The target was a hemerythrin-like metal-binding protein from Desulfobacterales, or possibly one domain of it. The site lay on its helices, where a nanobody (VHH) met a patch of aromatic and aliphatic side chains along with polar and charged neighbors.

Target sequence: MSEKLIWLPAYQVGEPEIDLQHKKLFKMINALQSEYESGNNKTNIQNILEEMGNYLNTHFSCEEGYLKNHPNLAKHRKEHWMFVEKTMKYTRDFDANDAIFEYDILDFLKRWLVNHVLNTDIVFFRELKKQSAVKPDCKCSNQS

Starting nanobody: EVQLVESGGGLVQAGGSLRLSCVASGITDDNREHAWYRQPPGNERDWVATILGEWYAYADSVKGRFTVSRDNAKNTLYLQMNSLEPEDTATYYCWDRSGKIWGQGTLVTVSS

Folding the sequences together gives this model.
């Protein structure tokens, strides 16, 4: 896919902190695409991938905190773990070789994020709201 | 600037255990990717384990025997090595990906 991600209202899970974090992830993927298209400089790609990986750790921890009482949290966490493991492996292999960043990995990142938000995050957050609000124990830093 | 100092290496019999430490200084946030690598005598440096927050990964050769962990209060990365084999003999290095900084290494020798 050659088009950048556009944030749509359909992506909202209904928790402002998480929706903001999803928007930031969209921006990071779009930054990766911009670098791919402008010169595909390996050091620049590596820096963007690193920032995205660090932010994903923060984001998934915060999201799982909001979902801590969901009866299927383990299934949701498994999706996070599989994604992190795959992207960590890709990044290690990319760093160690003289490989060029390929469009297929960019396409994978876009599709995974959109699908995870639409088919997992939204569903889990809607189910949690039906159970009445319990203040989440989120480890993401201050909202400032 | 980030600086990394490994310790805990030494001589151990096969089947034994060691715990390596890597003390980090100059770190300004807890959200950093760290890794352990090892360099066997006469060979290239090989990846062993990675940790980023709650997420971790291991090389196949060490899965089930090694555990990576991090104590953010002490800014220290650990590698618990159990069921050591002579093939684990190497200099072990810690790596901070954001700073692109290696430690000086700590030698682990596993005797048969």
């Amino acid at each position: 896919m050659s088009e950048k991600l556009i944030w749509l209202p359909a992506y909202q899970v209904g928790e402002p902190e998480i929706d903001l974090q999803h928007k930031k992830l969209f921006k990071m993927i779009n930054a990766l695409q911009s670098e791919y298209e402008s010169g595909n400089n390996k050091t620049n790609i590596q820096n963007i991938l690193e920032e995205m990986g660090n932010y994903l750790n923060t984001h998934f921890s915060c999201e799982e905190g909001y979902l801590k009482n969901h009866p299927n949290l383990a299934k949701h966490r498994k999706e996070h773990w599989m994604f992190v493991e795959k992207t960590m492996k890709y990044t290690r292999d990319f760093d160690a070789n003289d490989a060029i960043f390929e469009y297929d990995i960019l396409d994978f990142l876009k599709r995974w994020l959109v699908n995870h938000v639409l088919n997992t995050d939204i569903v889990f957050f809607r189910e949690l709201k039906k159970q009445s609000a319990v203040k989440p124990d989120c480890k993401c830093s201050n909202q400032s | 600037e980030v600086q990394l100092v490994e310790s805990g290496g030494g001589l151990v019999q096969a089947g034994g255990s060691l715990r390596l430490s890597c003390v980090a200084s100059g770190i300004t946030d807890d959200n950093r990717e760290h890794a352990w690598y090892r360099q066997p005598p006469g060979n290239e440096r090989d990846w062993v384990a990675t940790i980023l927050g709650e997420w971790y990964a291991y090389a196949d050769s060490v899965k089930g025997r090694f555990t990576v962990s991090r104590d953010n209060a002490k800014n220290t990365l650990y590698l618990q090595m159990n069921s050591l084999e002579p093939e684990d003999t190497a200099t072990y290095y810690c790596w901070d990906r954001s700073g692109k900084i290696w430690g000086q290494g700590t030698l682990v020798t596993v005797s048969s």

The site ran from target Q46 to E64 and from R77 to D95. Numbering is sequential along each chain rather than by an antibody scheme, and all mutations were in the nanobody. Every structure and binding outcome here is a prediction, with no affinity measurement behind it.

## Mutant 1: G53L and W55Q

G53L and W55Q, both in CDR2, ranked far worse than the start, which remained the current lead. Binder W55 had nestled against target N57, F60, H80, W81 and V84 and hydrogen-bonded to N57, a residue that binder G53 only grazed. The mutant could not be placed reliably. Losing the aromatic ring or the flexible glycine could each have been responsible.

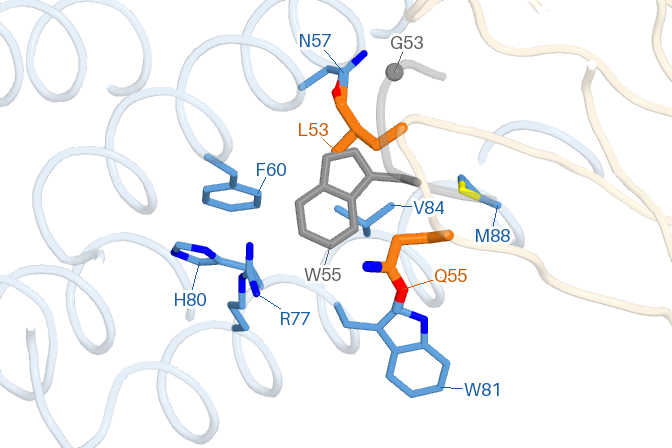
G53L and W55Q near target N57, F60 and W81, with old side chains in gray, new ones in orange and target residues in blue. These views use one predicted model apiece and draw its polar contacts as dashes; the description keeps to bonds found in a majority of the models.

## Mutant 2: W55Y

W55Y was predicted to bind better and became the current lead. Tyrosine kept the contacts with target N57, F60, H80, W81 and V84, although the hydrogen bond to N57 disappeared and binder L52 lost touch with target M88. A smaller aromatic ring may have fitted the patch more comfortably, but the contacts alone did not explain the gain.

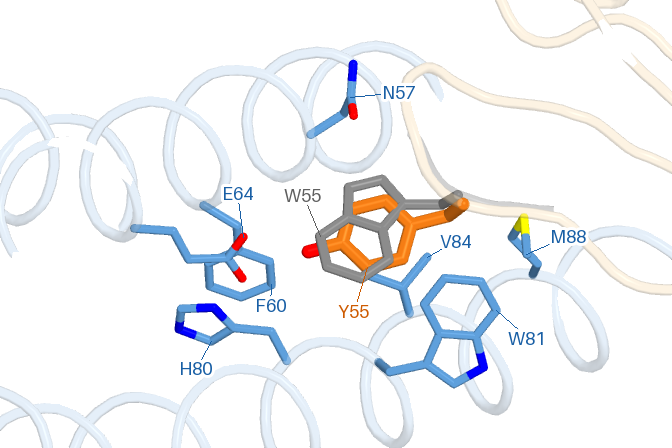
W55Y among target N57, F60, H80, W81 and V84.

## Mutant 3: G53S and Y56W

With G53S and Y56W in CDR2, computed binding went down sharply. In the current lead, binder Y56 rested against target W81 and binder G53 brushed target N57, whereas the mutant had no dependable binding mode. Both replacements added bulk and may have crowded the loop, though their effects could not be separated.

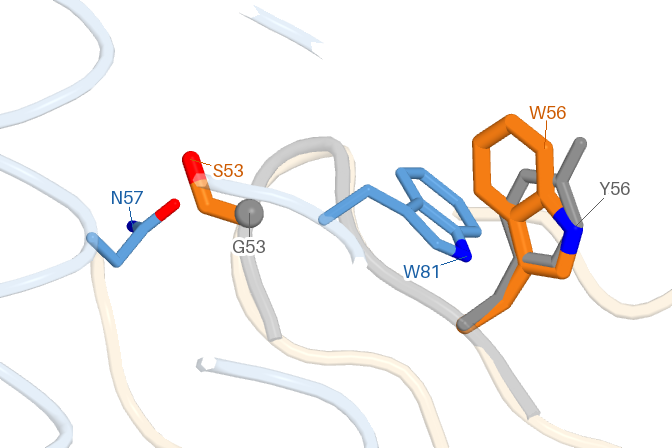
G53S and Y56W overlaid on the earlier design's pose, beside target N57 and W81.

## Mutant 4: E54W

The CDR2 mutation E54W was inferior by the score. Binder E54 had sat near target E64, acid beside acid. Tryptophan removed that pairing, lay against target F60, H80, W81 and V84, and hydrogen-bonded to target S61 and the N57 backbone. Binder E33 and L52 also picked up target M88, while binder Y55 gained a hydrogen bond to target E85 and lost its contact with F60.

The tryptophan may have competed with binder Y55 for the same patch. Whatever the cause, extra contacts did not mean better predicted binding.

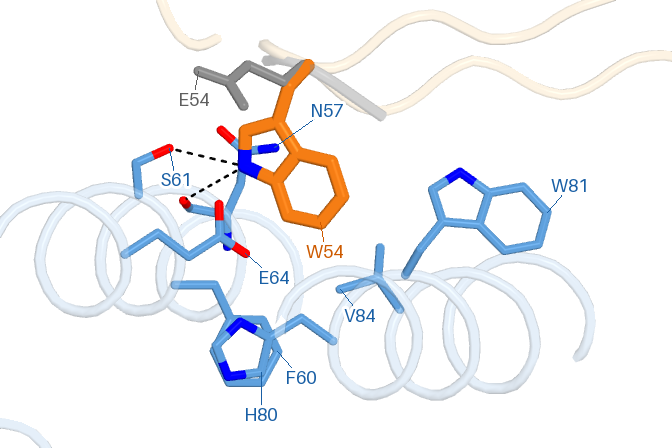
E54W with target N57, F60, S61, E64 and W81.

## Mutant 5: L52T and Y55T

Together, L52T and Y55T were predicted to destabilize the complex severely. Binder L52 had leaned on target N57, and binder Y55 had covered the patch around target W81 and V84. No trustworthy arrangement emerged with the threonines. These short, polar, beta-branched residues probably could not fill the same space, but neither was tested alone.

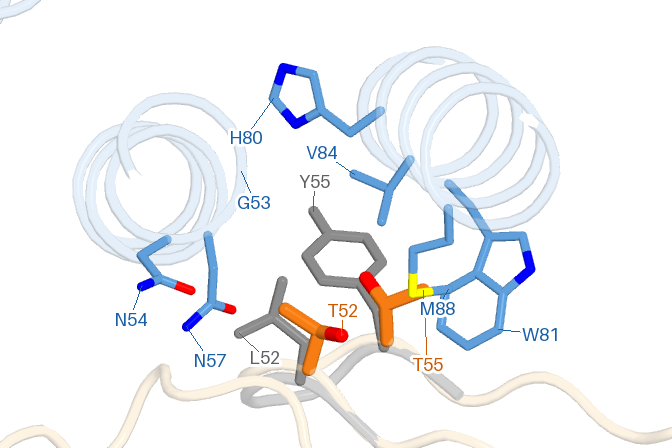
L52T and Y55T superimposed on the earlier design's pose, near target N54, N57, W81 and V84.

## Mutant 6: Y55L

Y55L on its own ranked far worse than the current lead. Tyrosine had spanned target N57, F60, H80, W81 and V84, and with leucine the nanobody no longer settled into a convincing position. Hydrophobicity was evidently not enough. Since tryptophan and tyrosine both supported the interface, a broad, flat ring seemed important here.

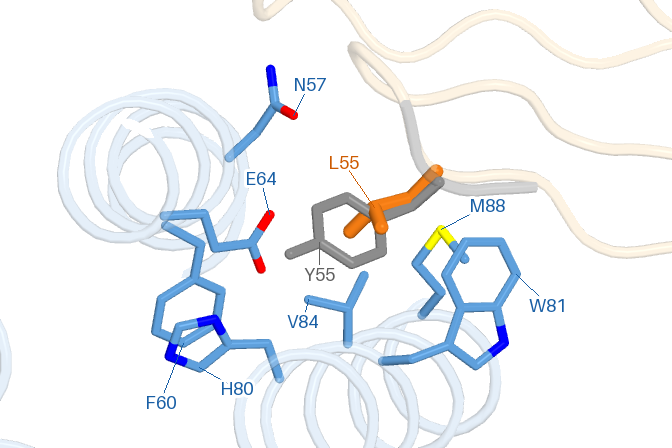
Y55L laid onto the earlier design's pose, facing target F60, H80, W81 and V84.

## Mutant 7: Y56R

Computed binding went down with Y56R. Where tyrosine had packed against target W81, arginine made only glancing contact. Arginine can form a cation-pi interaction with tryptophan, but that requires it to lie over the ring face, and here it apparently failed to replace the aromatic packing.

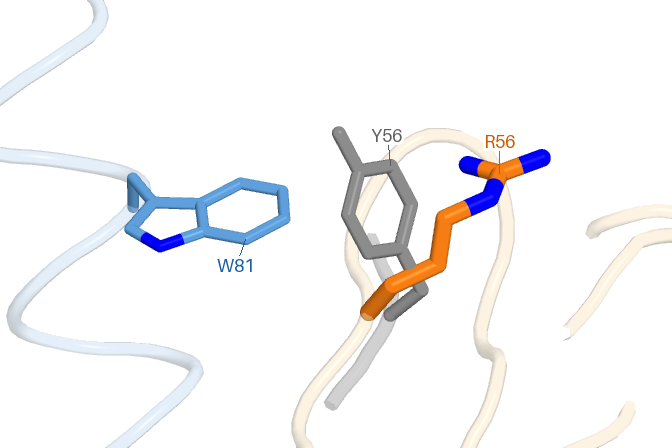
Y56R next to target W81.

## Mutant 8: Y55F and Y56M

The mutant carrying Y55F and Y56M was predicted to bind far worse. Both binder tyrosines had touched target W81, and without them the docking was too uncertain to read. Phenylalanine kept the ring at position 55 but lacked the hydroxyl, while methionine removed the ring at 56. Either loss could have mattered, so this did not establish a need for the hydroxyl.

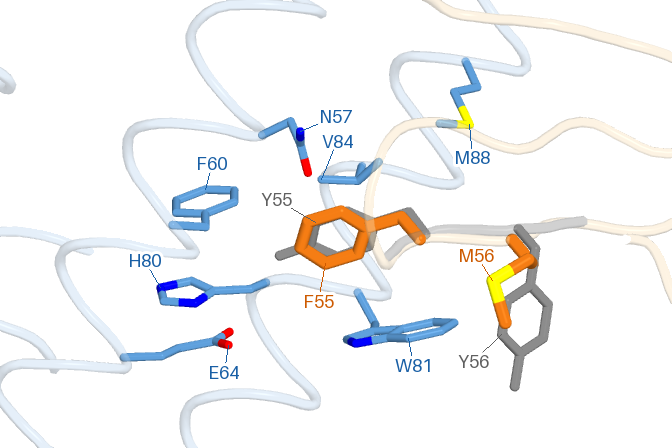
Y55F and Y56M near target F60, H80, W81 and V84.

## Mutant 9: S98R

S98R, in CDR3, was superior by the score and joined W55Y in the current lead. Serine had hydrogen-bonded to target E50. Arginine formed a salt bridge with the same glutamate and packed against it too. The gain plausibly came from giving this acid a partner with opposite charge and a longer side chain.

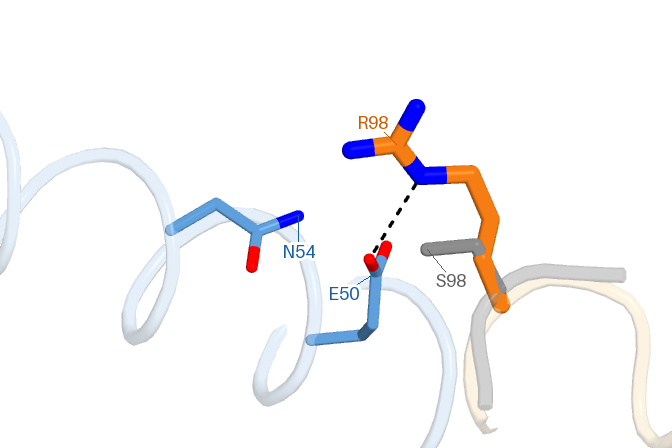
S98R beside target E50 and N54.

## Mutant 10: R98K

R98K ranked worse, so arginine stayed. Lysine still lay against target E50, but the salt bridge was gone. Positive charge alone therefore seemed insufficient. Arginine's longer reach and flat guanidinium group probably met the carboxylate in a way that lysine's amine could not.

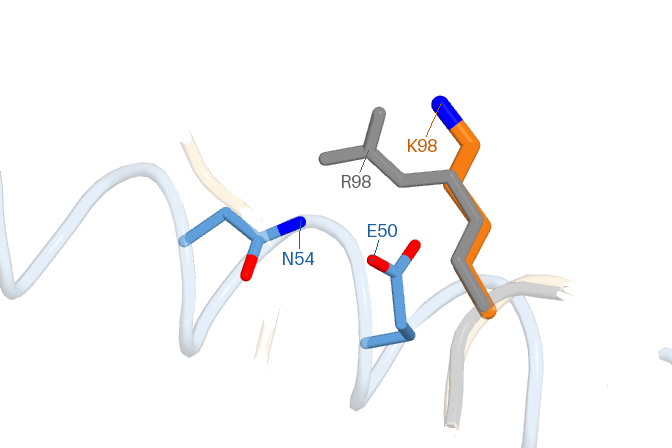
R98K with target E50 and N54.

## Mutant 11: G53N and Y55L

Combining G53N with Y55L sent computed binding far down. In the current lead, binder Y55 contacted target N57, F60, W81 and V84, with binder G53 just reaching N57. The mutant yielded no credible placement. Y55L had already been enough to do this in an earlier background, so the result said little about asparagine except that it offered no rescue.

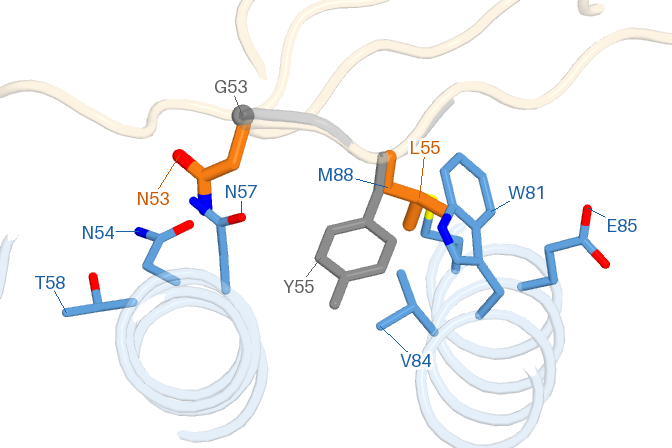
G53N and Y55L overlaid on the earlier design's pose, near target N57, T58, W81 and V84.

## Mutant 12: R97Y

R97Y in CDR3 was predicted to destabilize the complex. Arginine had lain along target E50 and T91 and formed a salt bridge with target D95. Tyrosine merely skimmed target R92 and D95. Binder Y55 regained contact with target H80, but that apparently could not offset the lost charge pair and packing.

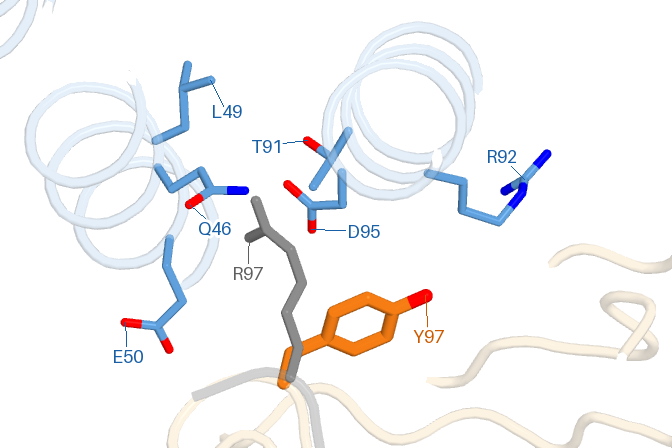
R97Y among target E50, T91, R92 and D95.

## Mutant 13: D30N and E54K

With D30N in CDR1 and E54K in CDR2, computed binding went up, and both entered the current lead. Binder position 30 made no consistent target contact before or after. At binder position 54, the like-charge pairing with target E64 became a salt bridge, although lysine now sat near the positive target R77. Binder L52 also gained packing against target G53 and N54.

The charge reversal was the more visible explanation, and it supplied a salt bridge that E54W had not. However, D30N also removed a negative charge, and neither mutation was isolated.

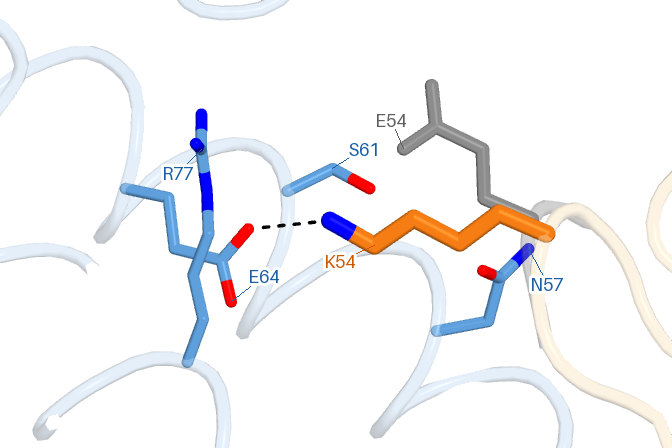
E54K with target N57, S61, E64 and R77.

## Mutant 14: E33Q and K100R

E33Q in CDR1 plus K100R in CDR3 ranked about level with the current lead, and neither was kept. Binder E33 had grazed target N54 and M88, whereas glutamine packed against M88. Binder R100 retained lysine's hydrogen bond to target N47 and added packing and a hydrogen bond with target Q46.

Binder R97 also gained a hydrogen bond to the target Q46 backbone and a salt bridge with target E50, while binder L52 lost target G53 and N54. These gains and losses may have canceled out.

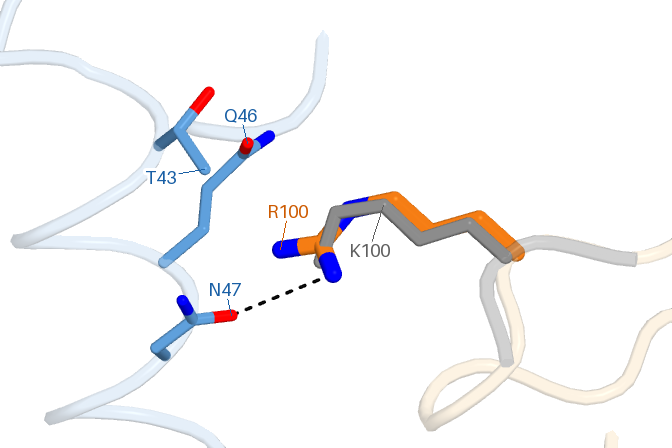
K100R near target T43, Q46 and N47.

## Mutant 15: K100R

K100R alone left predicted binding essentially unchanged, and lysine stayed. Arginine again preserved the hydrogen bond to target N47 and rested against target Q46. Either long donor seemed adequate for this neutral, polar part of the site. Comparison with the previous mutant suggested that E33Q had little net effect as well.

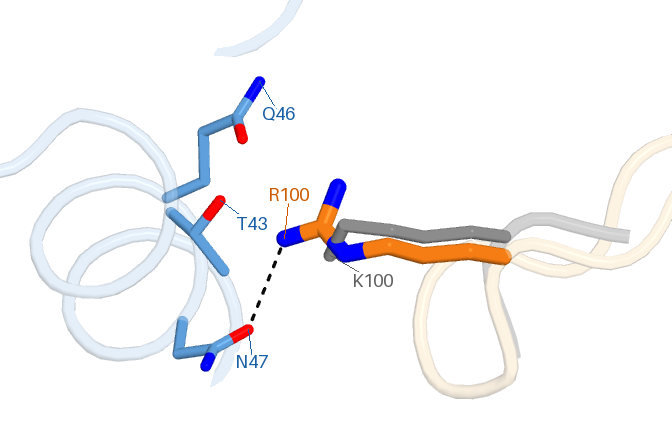
K100R beside target T43, Q46 and N47.

## Mutant 16: N31D

N31D in CDR1 was inferior by the score. Asparagine had packed against target N54, made hydrogen bonds with it involving each partner's backbone, and hydrogen-bonded to target N57 and T58. Aspartate kept only the T58 bond, though binder Y55 picked up target F60. An amide both donates and accepts hydrogen bonds while a carboxylate only accepts, which likely explained why the network unraveled.

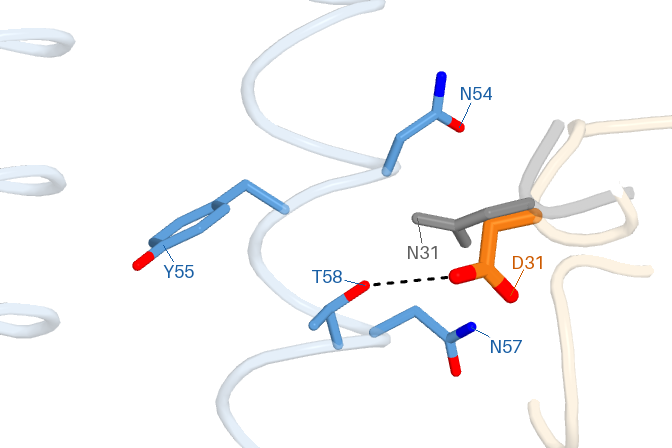
N31D with target N54, Y55, N57 and T58.

## Mutant 17: Y56F

Y56F made no appreciable difference to computed binding and was not carried forward. Phenylalanine sat against target W81 just as tyrosine had. Taken with Y56R, this suggested that the ring did the useful work and the hydroxyl was dispensable.

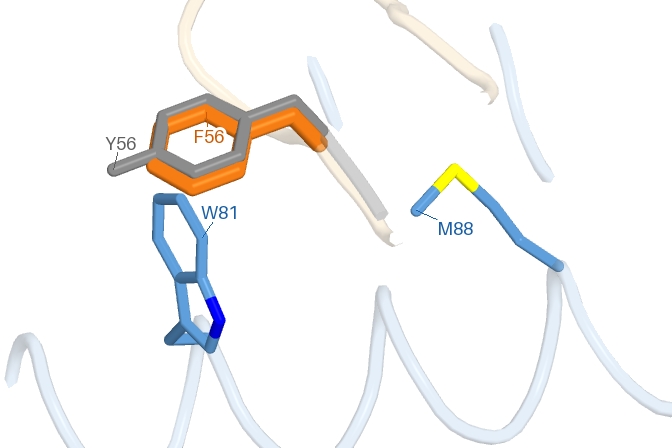
Y56F near target W81 and M88.

## Mutant 18: L52I

L52I in CDR2 was predicted to bind far worse. Leucine had fitted against target G53, N54 and N57. Isoleucine kept N54 and N57 but lost the glycine, while binder Y55 gained target F60. Branching nearer the backbone may have spoiled the close approach that a glycine on a helix allows, though such modest contact changes did not fully explain so large a drop.

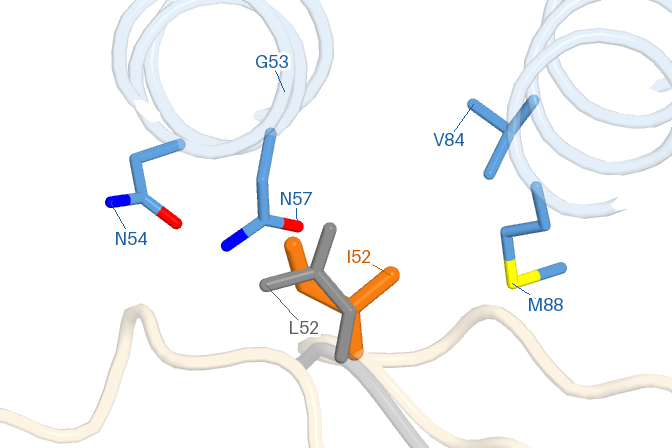
L52I beside target G53, N54 and N57.

## The final design

The best design was mutant 13, which carried D30N, E54K, W55Y and S98R. It ranked far better than the start, and its interface was predicted with confidence.

Final sequence: EVQLVESGGGLVQAGGSLRLSCVASGITDNNREHAWYRQPPGNERDWVATILGKYYAYADSVKGRFTVSRDNAKNTLYLQMNSLEPEDTATYYCWDRRGKIWGQGTLVTVSS

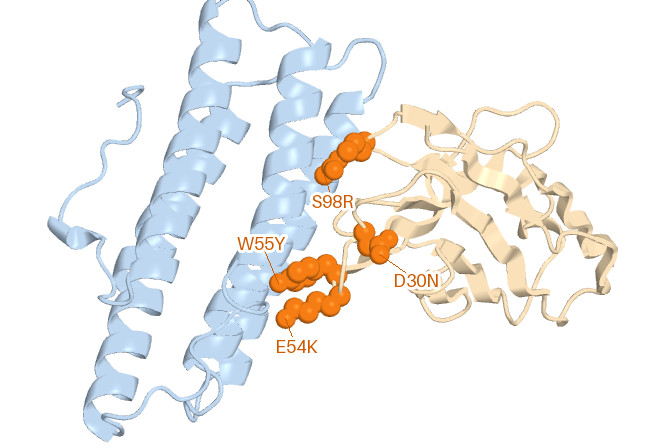
The whole final complex, with the target in pale blue, the binder in pale orange and side chains that differ from the start as orange spheres.

## What this target wanted

In CDR2, the predictions favored leucine at binder position 52 against target G53, N54 and N57, tyrosine at 55 against target N57, W81 and V84, and tyrosine or phenylalanine at 56 beside target W81. In CDR1, they favored the N31 amide for hydrogen bonding to target N54, N57 and T58. Framework W47 rested on target R92 but was never varied.

The target's acids were best matched by basic binder residues: R97 for D95, R98 for E50 and, in the company of D30N, K54 for E64. Lysine and arginine served equally at binder position 100.

The predictions argued against nonaromatic residues at binder positions 55 and 56, tryptophan at 54 and tyrosine at 97, as well as the seemingly conservative L52I, N31D and R98K. Binder G53 was safest left alone, although it was only ever changed alongside another residue.